Designing an antibody Fv against a Vibrio thiol:disulfide interchange protein

Target sequence: AQDSMIEFKAPNEKYAITVFTDITCGYCVRLHSQIKEYNDLGITVRYLAYPRQGPQGQVADQMAAIWCSNDPKAAMHDAKVNRKTITADKDIAQCQKTIAQHYMLGHELGISGTPAIFLPNGEMVGGYLPAPQLLQRLQATQ

Starting design, numbered sequentially along each chain: VH: EVQLVQSGAEVKKPGASVKVSCKASGYTFTRFSMYWVRQAPGQGLEWIGEIIPFNGLTNFNEKFKSRATLTVDTSTSTAYLELSSLRSEDTAVYYCARDDPFDYWGQGTLVTVSS VL: DIQMTQSPSSLSASVGDRVTITCKASQNDDIQVAWFQQKPGKAPKGLIYSNSVLESGVPSRFSGSGSGTDFTLTISSLQPEDFATYYCQQEFSFLWTFGQGTKVEIK

A model of the two together, with the target as the first chain:
């Protein structure tokens, strides 16, 4: 699964979290707009796709276009922050399968919304948690 | 300053449709989703759905999905909610709110459905 | 779908009282919760997000806490302008679900 994630790596990584995200979800957008704050506190953020409409549909296709972009990190930023429609750079069919696989993983893990933040110890936080509060939570679980 | 100005009150008969407008100013309209929420008299808040103005992507409360249409006109920075097949229980104040999240709200539009 | 249930539905209190409002989630997803204040005839106003983070300009007498399924909003010393209806709202579900509201009235 790590090879198919979009990673925003902290320069001085202390923790890594995995976030199931939907590009249209407002709190997912807020989390992403604060990505530098997470990274500055040593928190690497890895995205898995979890389109709220399901593994197929308009949002899933836009997320597949992000994953099939030559620069998925820049495309993720453009889709969430700049609200741009993303055009795939590669054959989208493989990325549509990737989005569906990410969705099925989230469904198997029982998540019922986005963002779903998974801590290194496997615990989940449901919803947006700002970087300072997330750091406190990460430190408490060491 | 961010403002969301909604259209005026409406009175409708059961079975009709209503279209409520929400004109935005003071920010880049295409950078934020627009939420729609309603509040029946004496009741709580109920989320209807959301729309991203730039590309028209929408998400709905399943309760409203078959009857609600969300659209935008980016040239006028205006969002629209259309609710069809109105029933008396659709009587409510309808609000638009900007997604950051729910940081700015319109003043509300009272829609009254009566025979 | 995660349902949010507030209690009490209403309460009466005097200026200076400590007021606690609770909100319970139907599933234990360790969710984050926002709190809103609404005065009659007005749109709601955000107070707290992510369980405990105050919105800009919100007085420090407001605080939020909670985890798991149980969340609280506390007003440490009630002021005249605090008589309003308060809503919790979950930040996690596919549906932005609000609690049914708690009306805080003057006694």
């Amino acid at each position: 699964a790590q090879d198919s994630m979009i990673e925003f790596k902290a320069p001085n990584e202390k923790y890594a979290i995995t976030v199931f995200t939907d590009i249209t979800c407002g709190y997912c957008v807020r989390l992403h707009s604060q990505i530098k704050e997470y990274n500055d506190l040593g928190i690497t953020v890895r995205y898995l796709a979890y389109p709220r409409q399901g593994p197929q549909g308009q949002v899933a296709d836009q997320m597949a276009a992000i994953w099939c972009s030559n620069d998925p990190k820049a495309a993720m930023h453009d889709a969430k922050v700049n609200r741009k429609t993303i055009t795939a750079d590669k054959d989208i069919a493989q990325c549509q399968k990737t989005i569906a696989q990410h969705y099925m993983l989230g469904h198997e893990l029982g998540i019922s919304g986005t963002p779903a933040i998974f801590l290194p110890n496997g615990e989940m936080v449901g919803g947006y948690l700002p970087a300072p509060q997330l750091l406190q939570r990460l430190q408490a679980t060491q | 300053e961010v403002q969301l100005v909604q259209s005026g009150a409406e009175v409708k008969k059961p079975g009709a449709s209503v279209k409520v407008s929400c004109k935005a100013s003071g920010y880049t309209f295409t950078r934020f989703s627009m939420y729609w929420v309603r509040q029946a008299p004496g009741q709580g808040l109920e989320w209807i759905g959301e729309i991203i103005p730039f590309n028209g992507l929408t998400n709905f409360n399943e309760k409203f999905k078959s009857r609600a249409t969300l659209t935008v006109d980016t040239s006028t920075s205006t969002a629209y909610l259309e609710l069809s097949s109105l029933r008396s229980e659709d009587t409510a104040v309808y609000y638009c709110a900007r997604d950051d999240p729910f940081d700015y709200w319109g003043q509300g539009t009272l829609v009254t459905v009566s025979s | 779908d995660i349902q949010m249930t507030q209690s009490p539905s209403s309460l009466s209190a005097s200026v200076g009282d400590r007021v606690t409002i609770t909100c319970k989630a139907s599933q234990n997803d360790d969710i984050q919760v926002a709190w809103f204040q609404q005065k009659p005839g007005k749109a709601p106003k955000g107070l707290i997000y992510s369980n405990s983070v105050l919105e800009s300009g919100v007085p420090s007498r407001f605080s939020g806490s909670g985890s798991g399924t149980d969340f609280t909003l506390t007003i440490s010393s009630l002021q005249p302008e605090d008589f309003a209806t308060y809503y919790c709202q979950q930040e996690f579900s596919f549906l932005w679900t609000f609690g049914q509201g708690t009306k805080v009235e003057i006694k």

All structures and outcomes here are computer predictions, not laboratory measurements.

Step 1 is VL V53->F, where the valine rests against the target's Q133. Which way does binding move?

Prediction: downward. The phenylalanine reaches the target's P130 as well as Q133, but VL Q32 loses contact with target V125. The bulky ring may nudge its neighbours out of place. The starting design remains the working design.

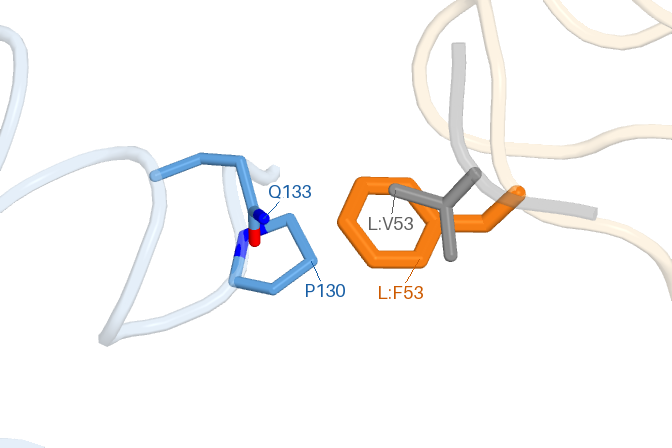
VL V53->F beside target P130 and Q133, with the old side chain gray, the new one orange and target residues blue. Only one of the repeated predictions is pictured each time, with dashes for its possible hydrogen bonds; the text goes by what most predictions agree on, which may be fewer bonds.

Step 2 combines VH D99->S, VL Q32->F and VL S93->L. D99 forms a salt bridge with target R83, Q32 lies along target V125 and G127 and bonds backbone to backbone with G126, and S93 grazes target S112 and G113. What effect is expected?

Prediction: greatly diminished binding. The variant cannot be placed reliably on the target, so its contacts offer no explanation and no single substitution can be blamed. All are dropped.

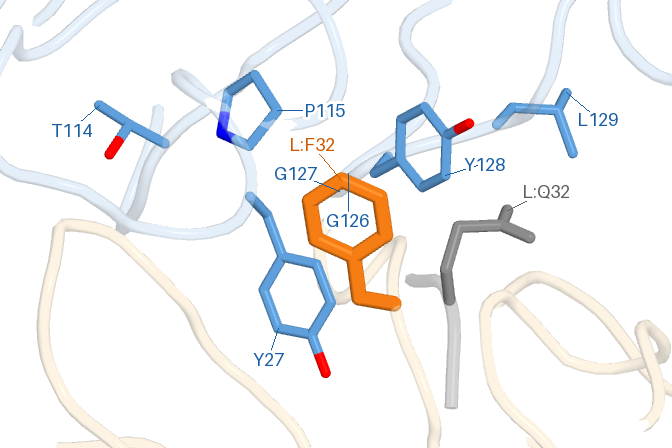
VL Q32->F overlaid on the earlier pose, near target Y27, T114, P115 and G126 to L129.

Step 3 makes VH N59->R, VL I31->L and VL F92->I. N59 brushes target T24, R52 and Q53, and I31 brushes target G126. F92 nestles among target S112 to A116, M124, G126 and G127, with a backbone bond to T114. Will this variant bind worse?

Prediction: yes, far worse, with no dependable pose. A branched isoleucine may fit poorly where a flat ring lay against glycine-rich loops, though the other substitutions could contribute. The working design stands.

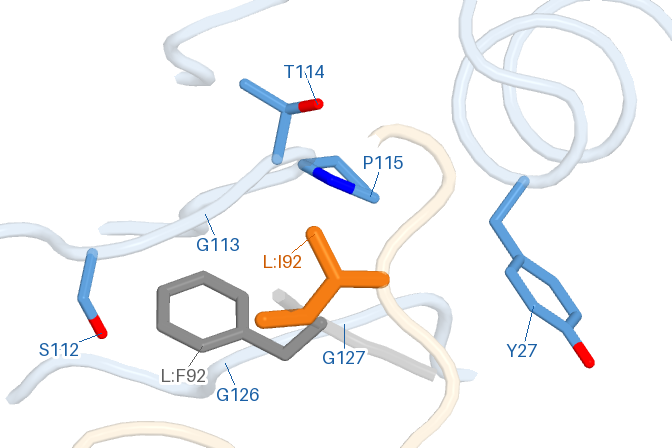
VL F92->I overlaid on the earlier pose, near target Y27, S112 to P115, G126 and G127.

Step 4 pairs VH F54->Y with VH D100->P. F54 leans on target R83 and K84, and D100 hydrogen bonds through its backbone to target R30. What follows for target engagement?

Prediction: probably stronger engagement. Y54 keeps the same partners, while P100 trades the hydrogen bond for packing against target G26 and Y27. Proline may stiffen CDR-H3, and tyrosine's hydroxyl may suit its charged surroundings, but their shares cannot be separated. Both enter the working design.

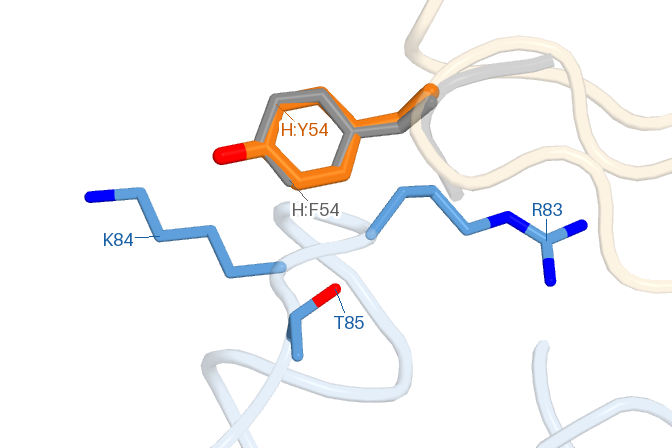
VH F54->Y beside target R83, K84 and T85.

Step 5 brings VH N59->D, VL S50->L and VL F92->M. N59 now hydrogen bonds to target T24 and Q53. S50 bonds to the backbone of target Y128 and touches P130, and F92 occupies its niche around target G113. In which direction does binding go?

Prediction: sharply downward, and the pose is too uncertain to read. Leucine cannot make serine's hydrogen bond, aspartate lacks asparagine's donor group, and methionine lacks the ring. Any of these could matter, and none is kept.

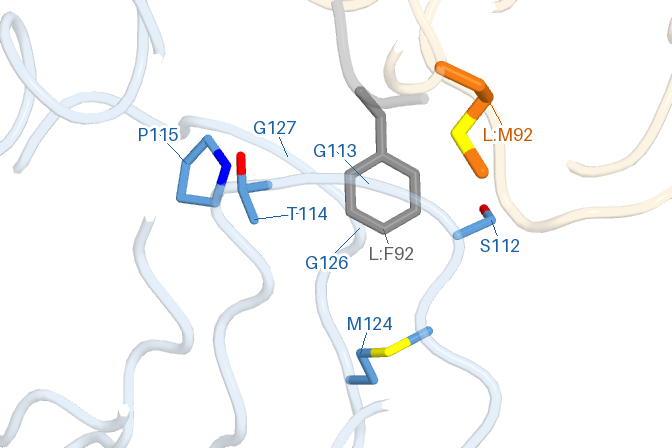
VL F92->M near target S112 to P115, M124, G126 and G127.

Step 6 tries VL V53->F on the current working design, where the valine only skims target P130 and Q133. What should this do to binding?

Prediction: binding is greatly diminished. The ring packs against both residues, so the contacts do not explain the drop. With the same direction in two backgrounds, the site seems ill-suited to phenylalanine. Valine stays.

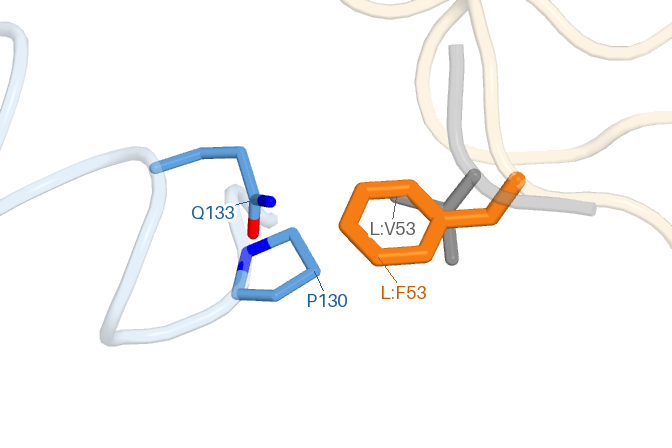
VL V53->F next to target P130 and Q133.

Step 7 is VH N55->L, at a CDR-H2 position in faint contact with target R83 and T85. Does the variant bind worse?

Prediction: no, better. L55 hydrogen bonds through its backbone to target Q58, and VH R31 now packs against target R83. Meanwhile VH L57 leaves target Q58, VH N59 loses its bond to target T24, and VH D99 loses its salt bridge. Since leucine's side chain cannot hydrogen bond, the benefit may come from the loop settling differently. L55 is carried forward.

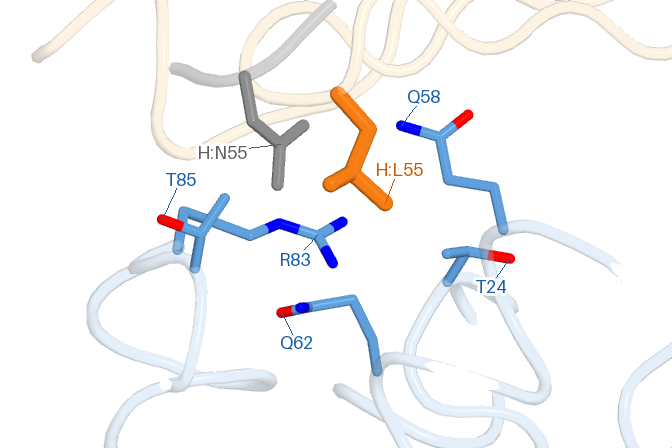
VH N55->L among target T24, Q58, Q62, R83 and T85.

Step 8 combines VH S33->N, VL D30->H and VL Q32->N. S33 now just brushes target T24 and R83. D30 and Q32 each bond backbone to backbone with target G126; D30 also forms a salt bridge with target R137, and Q32 lies against target V125, G127 and L129. How does engagement respond?

Prediction: probably little change. N33 bonds to target R83 and the T24 backbone, N32 bonds to the target's backbone at G126 and Y128, and H30 rests on target M124. The salt bridge goes, VL D29 loses target M124 and G126, and VL S50 loses target P130. Gains and losses plausibly cancel, and the working design is unchanged.

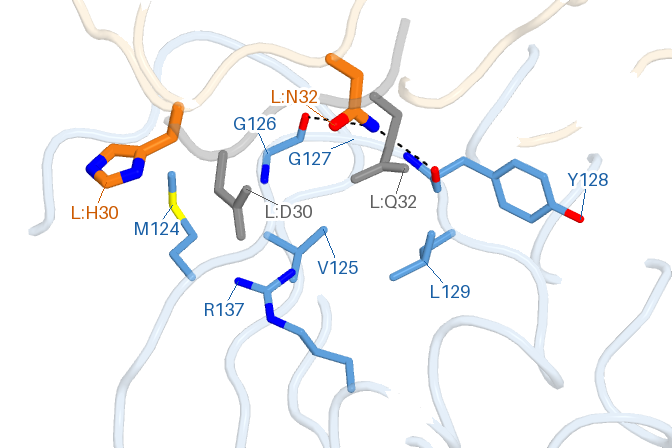
VL Q32->N and D30->H along target M124 to L129 and R137.

Step 9 pairs VH Y54->D with VL D30->L. Y54 covers target R83, K84 and T85, while D30 holds target G126 and R137. Does binding move up, down or neither?

Prediction: steeply downward. D54 touches only R83. L30 keeps the G126 backbone bond but exchanges the salt bridge for contact with target E123. VL F92 also loses its bond to target T114 and its contact with P115, and VL F94 slips off T114. Losing the tyrosine ring and putting a hydrophobic group among charges may both hurt. Neither is retained.

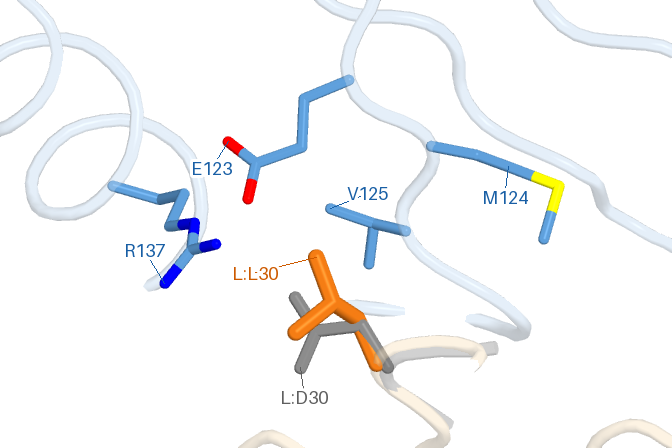
VL D30->L near target E123, M124, V125 and R137.

Step 10 makes VL D30->W and VL V53->Q. D30 again starts with its links to target G126 and R137, and V53 touches target Q133. What is the expected effect?

Prediction: diminished binding. W30 spreads over target G110 to S112, M124 and G126 without either of aspartate's bonds, and Q53 shifts to target P130. VH L55 gains packing on target Q58, but VH Y54 leaves target T85 and VL D29 loses target M124 and G126. Tryptophan's bulk may disturb the backbone pairing, though Q53 could share the blame. The pair is discarded.

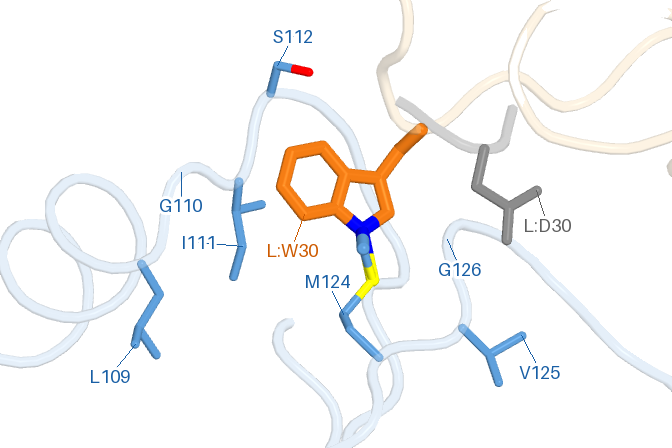
VL D30->W, with the old binder overlaid on the new pose, near target L109 to S112 and M124 to G126.

Step 11 brings VH R31->K, VH S33->N and VH L57->V. R31 rests on target R83, S33 grazes target T24 and R83, and L57 sits against target T24 and Q53. Is binding going to be worse?

Prediction: no, better. K31 stays on R83, N33 bonds to the T24 backbone, and V57 moves onto target Q58 and V59, although VL F94 loses target T114. Asparagine's longer reach and valine's compact shape may improve the fit, but neither is tested alone. All three join the working design.

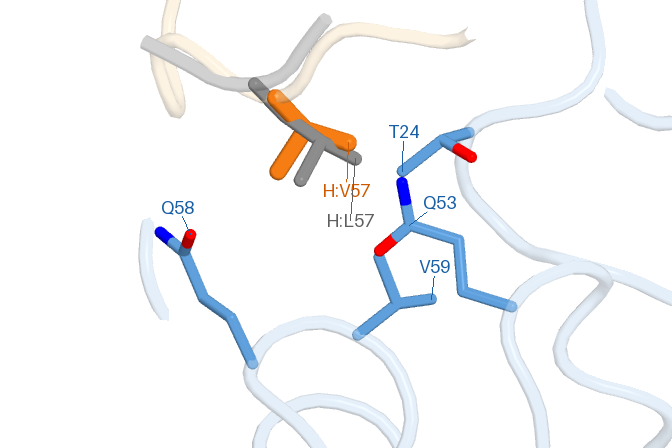
VH L57->V near target T24, Q53, Q58 and V59.

Step 12 is VH T58->S, where the threonine's backbone bonds to target Q53. What is the consequence for engagement?

Prediction: probably no change. Serine makes the same backbone bond, suggesting that threonine's methyl group contributes little. T58 stays.

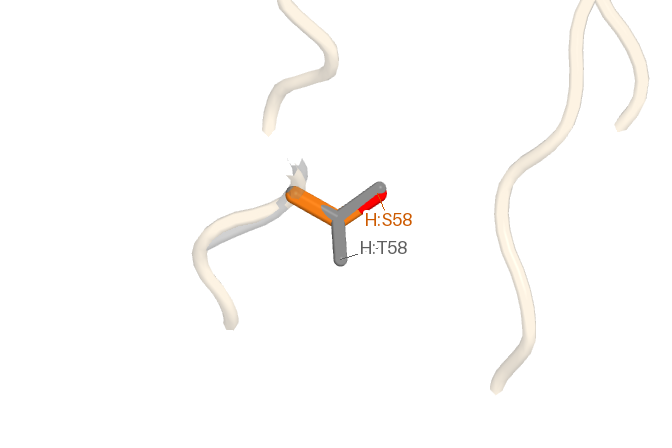
VH T58->S, with no target residue close enough to be drawn.

Step 13 combines VL D30->N, VL E91->Q and VL F94->Y. D30 links to target G126 and R137, E91 both packs against and hydrogen bonds to target Y27, and F94 contacts target Y50, R52, S112 and G113. Where does binding head?

Prediction: no clear shift. N30 keeps the G126 bond and replaces the salt bridge with hydrogen bonds to target E123 and the M124 backbone. Q91 retains only the packing on Y27, and Y94 retains only R52. The new bonds may offset these losses. Nothing is carried forward.

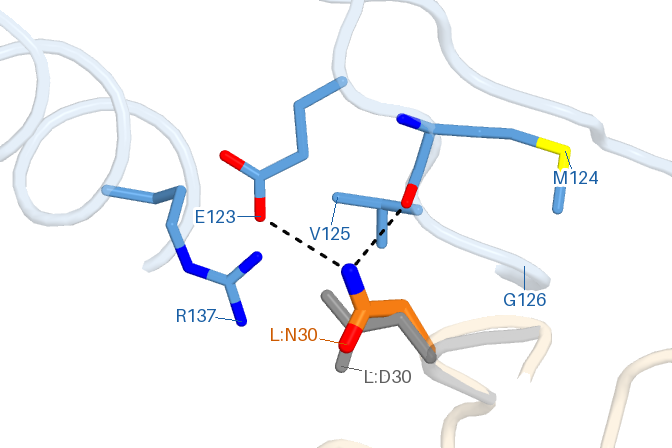
VL D30->N beside target E123 to G126 and R137.

Step 14 is VL E91->N, replacing the glutamate that leans on and bonds to target Y27. What effect should we expect?

Prediction: essentially none. Asparagine keeps the packing without the hydrogen bond, so that bond appears dispensable. E91 stays.

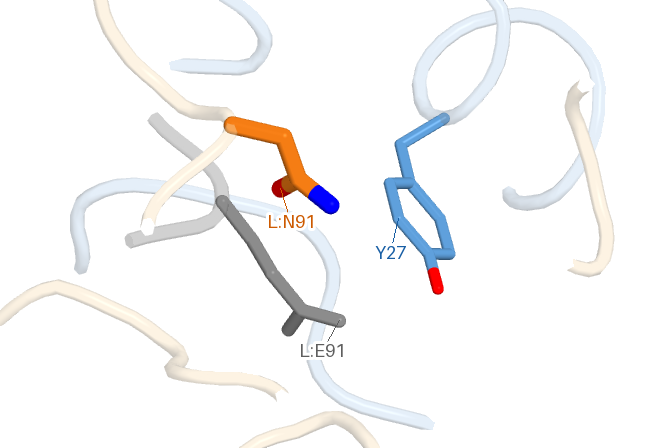
VL E91->N beside target Y27.

The best design is the one from step 11, predicted to bind far better than the start, with a confidently modelled interface. It carries VH R31->K, S33->N, F54->Y, N55->L, L57->V and D100->P, with VL unchanged.

Final design: VH: EVQLVQSGAEVKKPGASVKVSCKASGYTFTKFNMYWVRQAPGQGLEWIGEIIPYLGVTNFNEKFKSRATLTVDTSTSTAYLELSSLRSEDTAVYYCARDPPFDYWGQGTLVTVSS VL: DIQMTQSPSSLSASVGDRVTITCKASQNDDIQVAWFQQKPGKAPKGLIYSNSVLESGVPSRFSGSGSGTDFTLTISSLQPEDFATYYCQQEFSFLWTFGQGTKVEIK

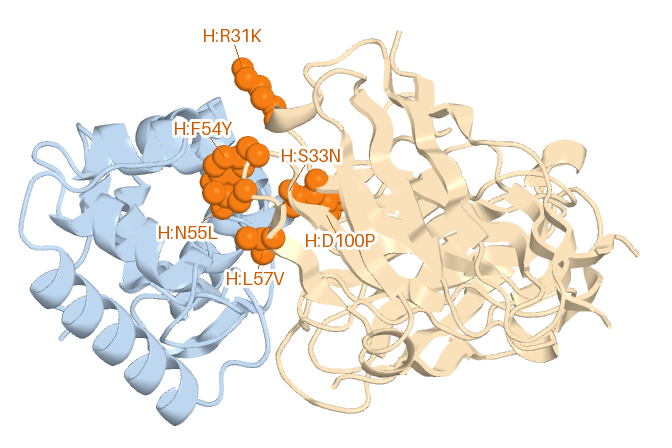
The final complex, target pale blue and binder pale orange, with side chains that differ from the start as orange spheres.

On VL, the predictions favor preserving the fit along the target's S112 to A116 and M124 to P130. That means phenylalanine at 92, a small hydrogen-bonding residue at 50, and polar residues at 29, 30 and 32 that pair with the target's G126 backbone. The salt bridge to target R137 and the hydrogen bond to target Y27 look replaceable. Avoid phenylalanine at VL 53. Hydrophobic residues at VL 30 and aliphatic ones at VL 92 also look unfavorable, although they appear only alongside other substitutions.

On VH, the predictions favor an aromatic at 54 over target R83 and K84, leucine at 55 and valine at 57 near target Q58, asparagine at 33 for the target's T24 backbone, and proline at 100 against target G26 and Y27. Of these, only L55 is supported on its own. VH E50 pairs with target R52 in both the starting and final models but is untested. Throughout, well-fitted side chains and intact backbone bonds appear to serve this target better than added bulk.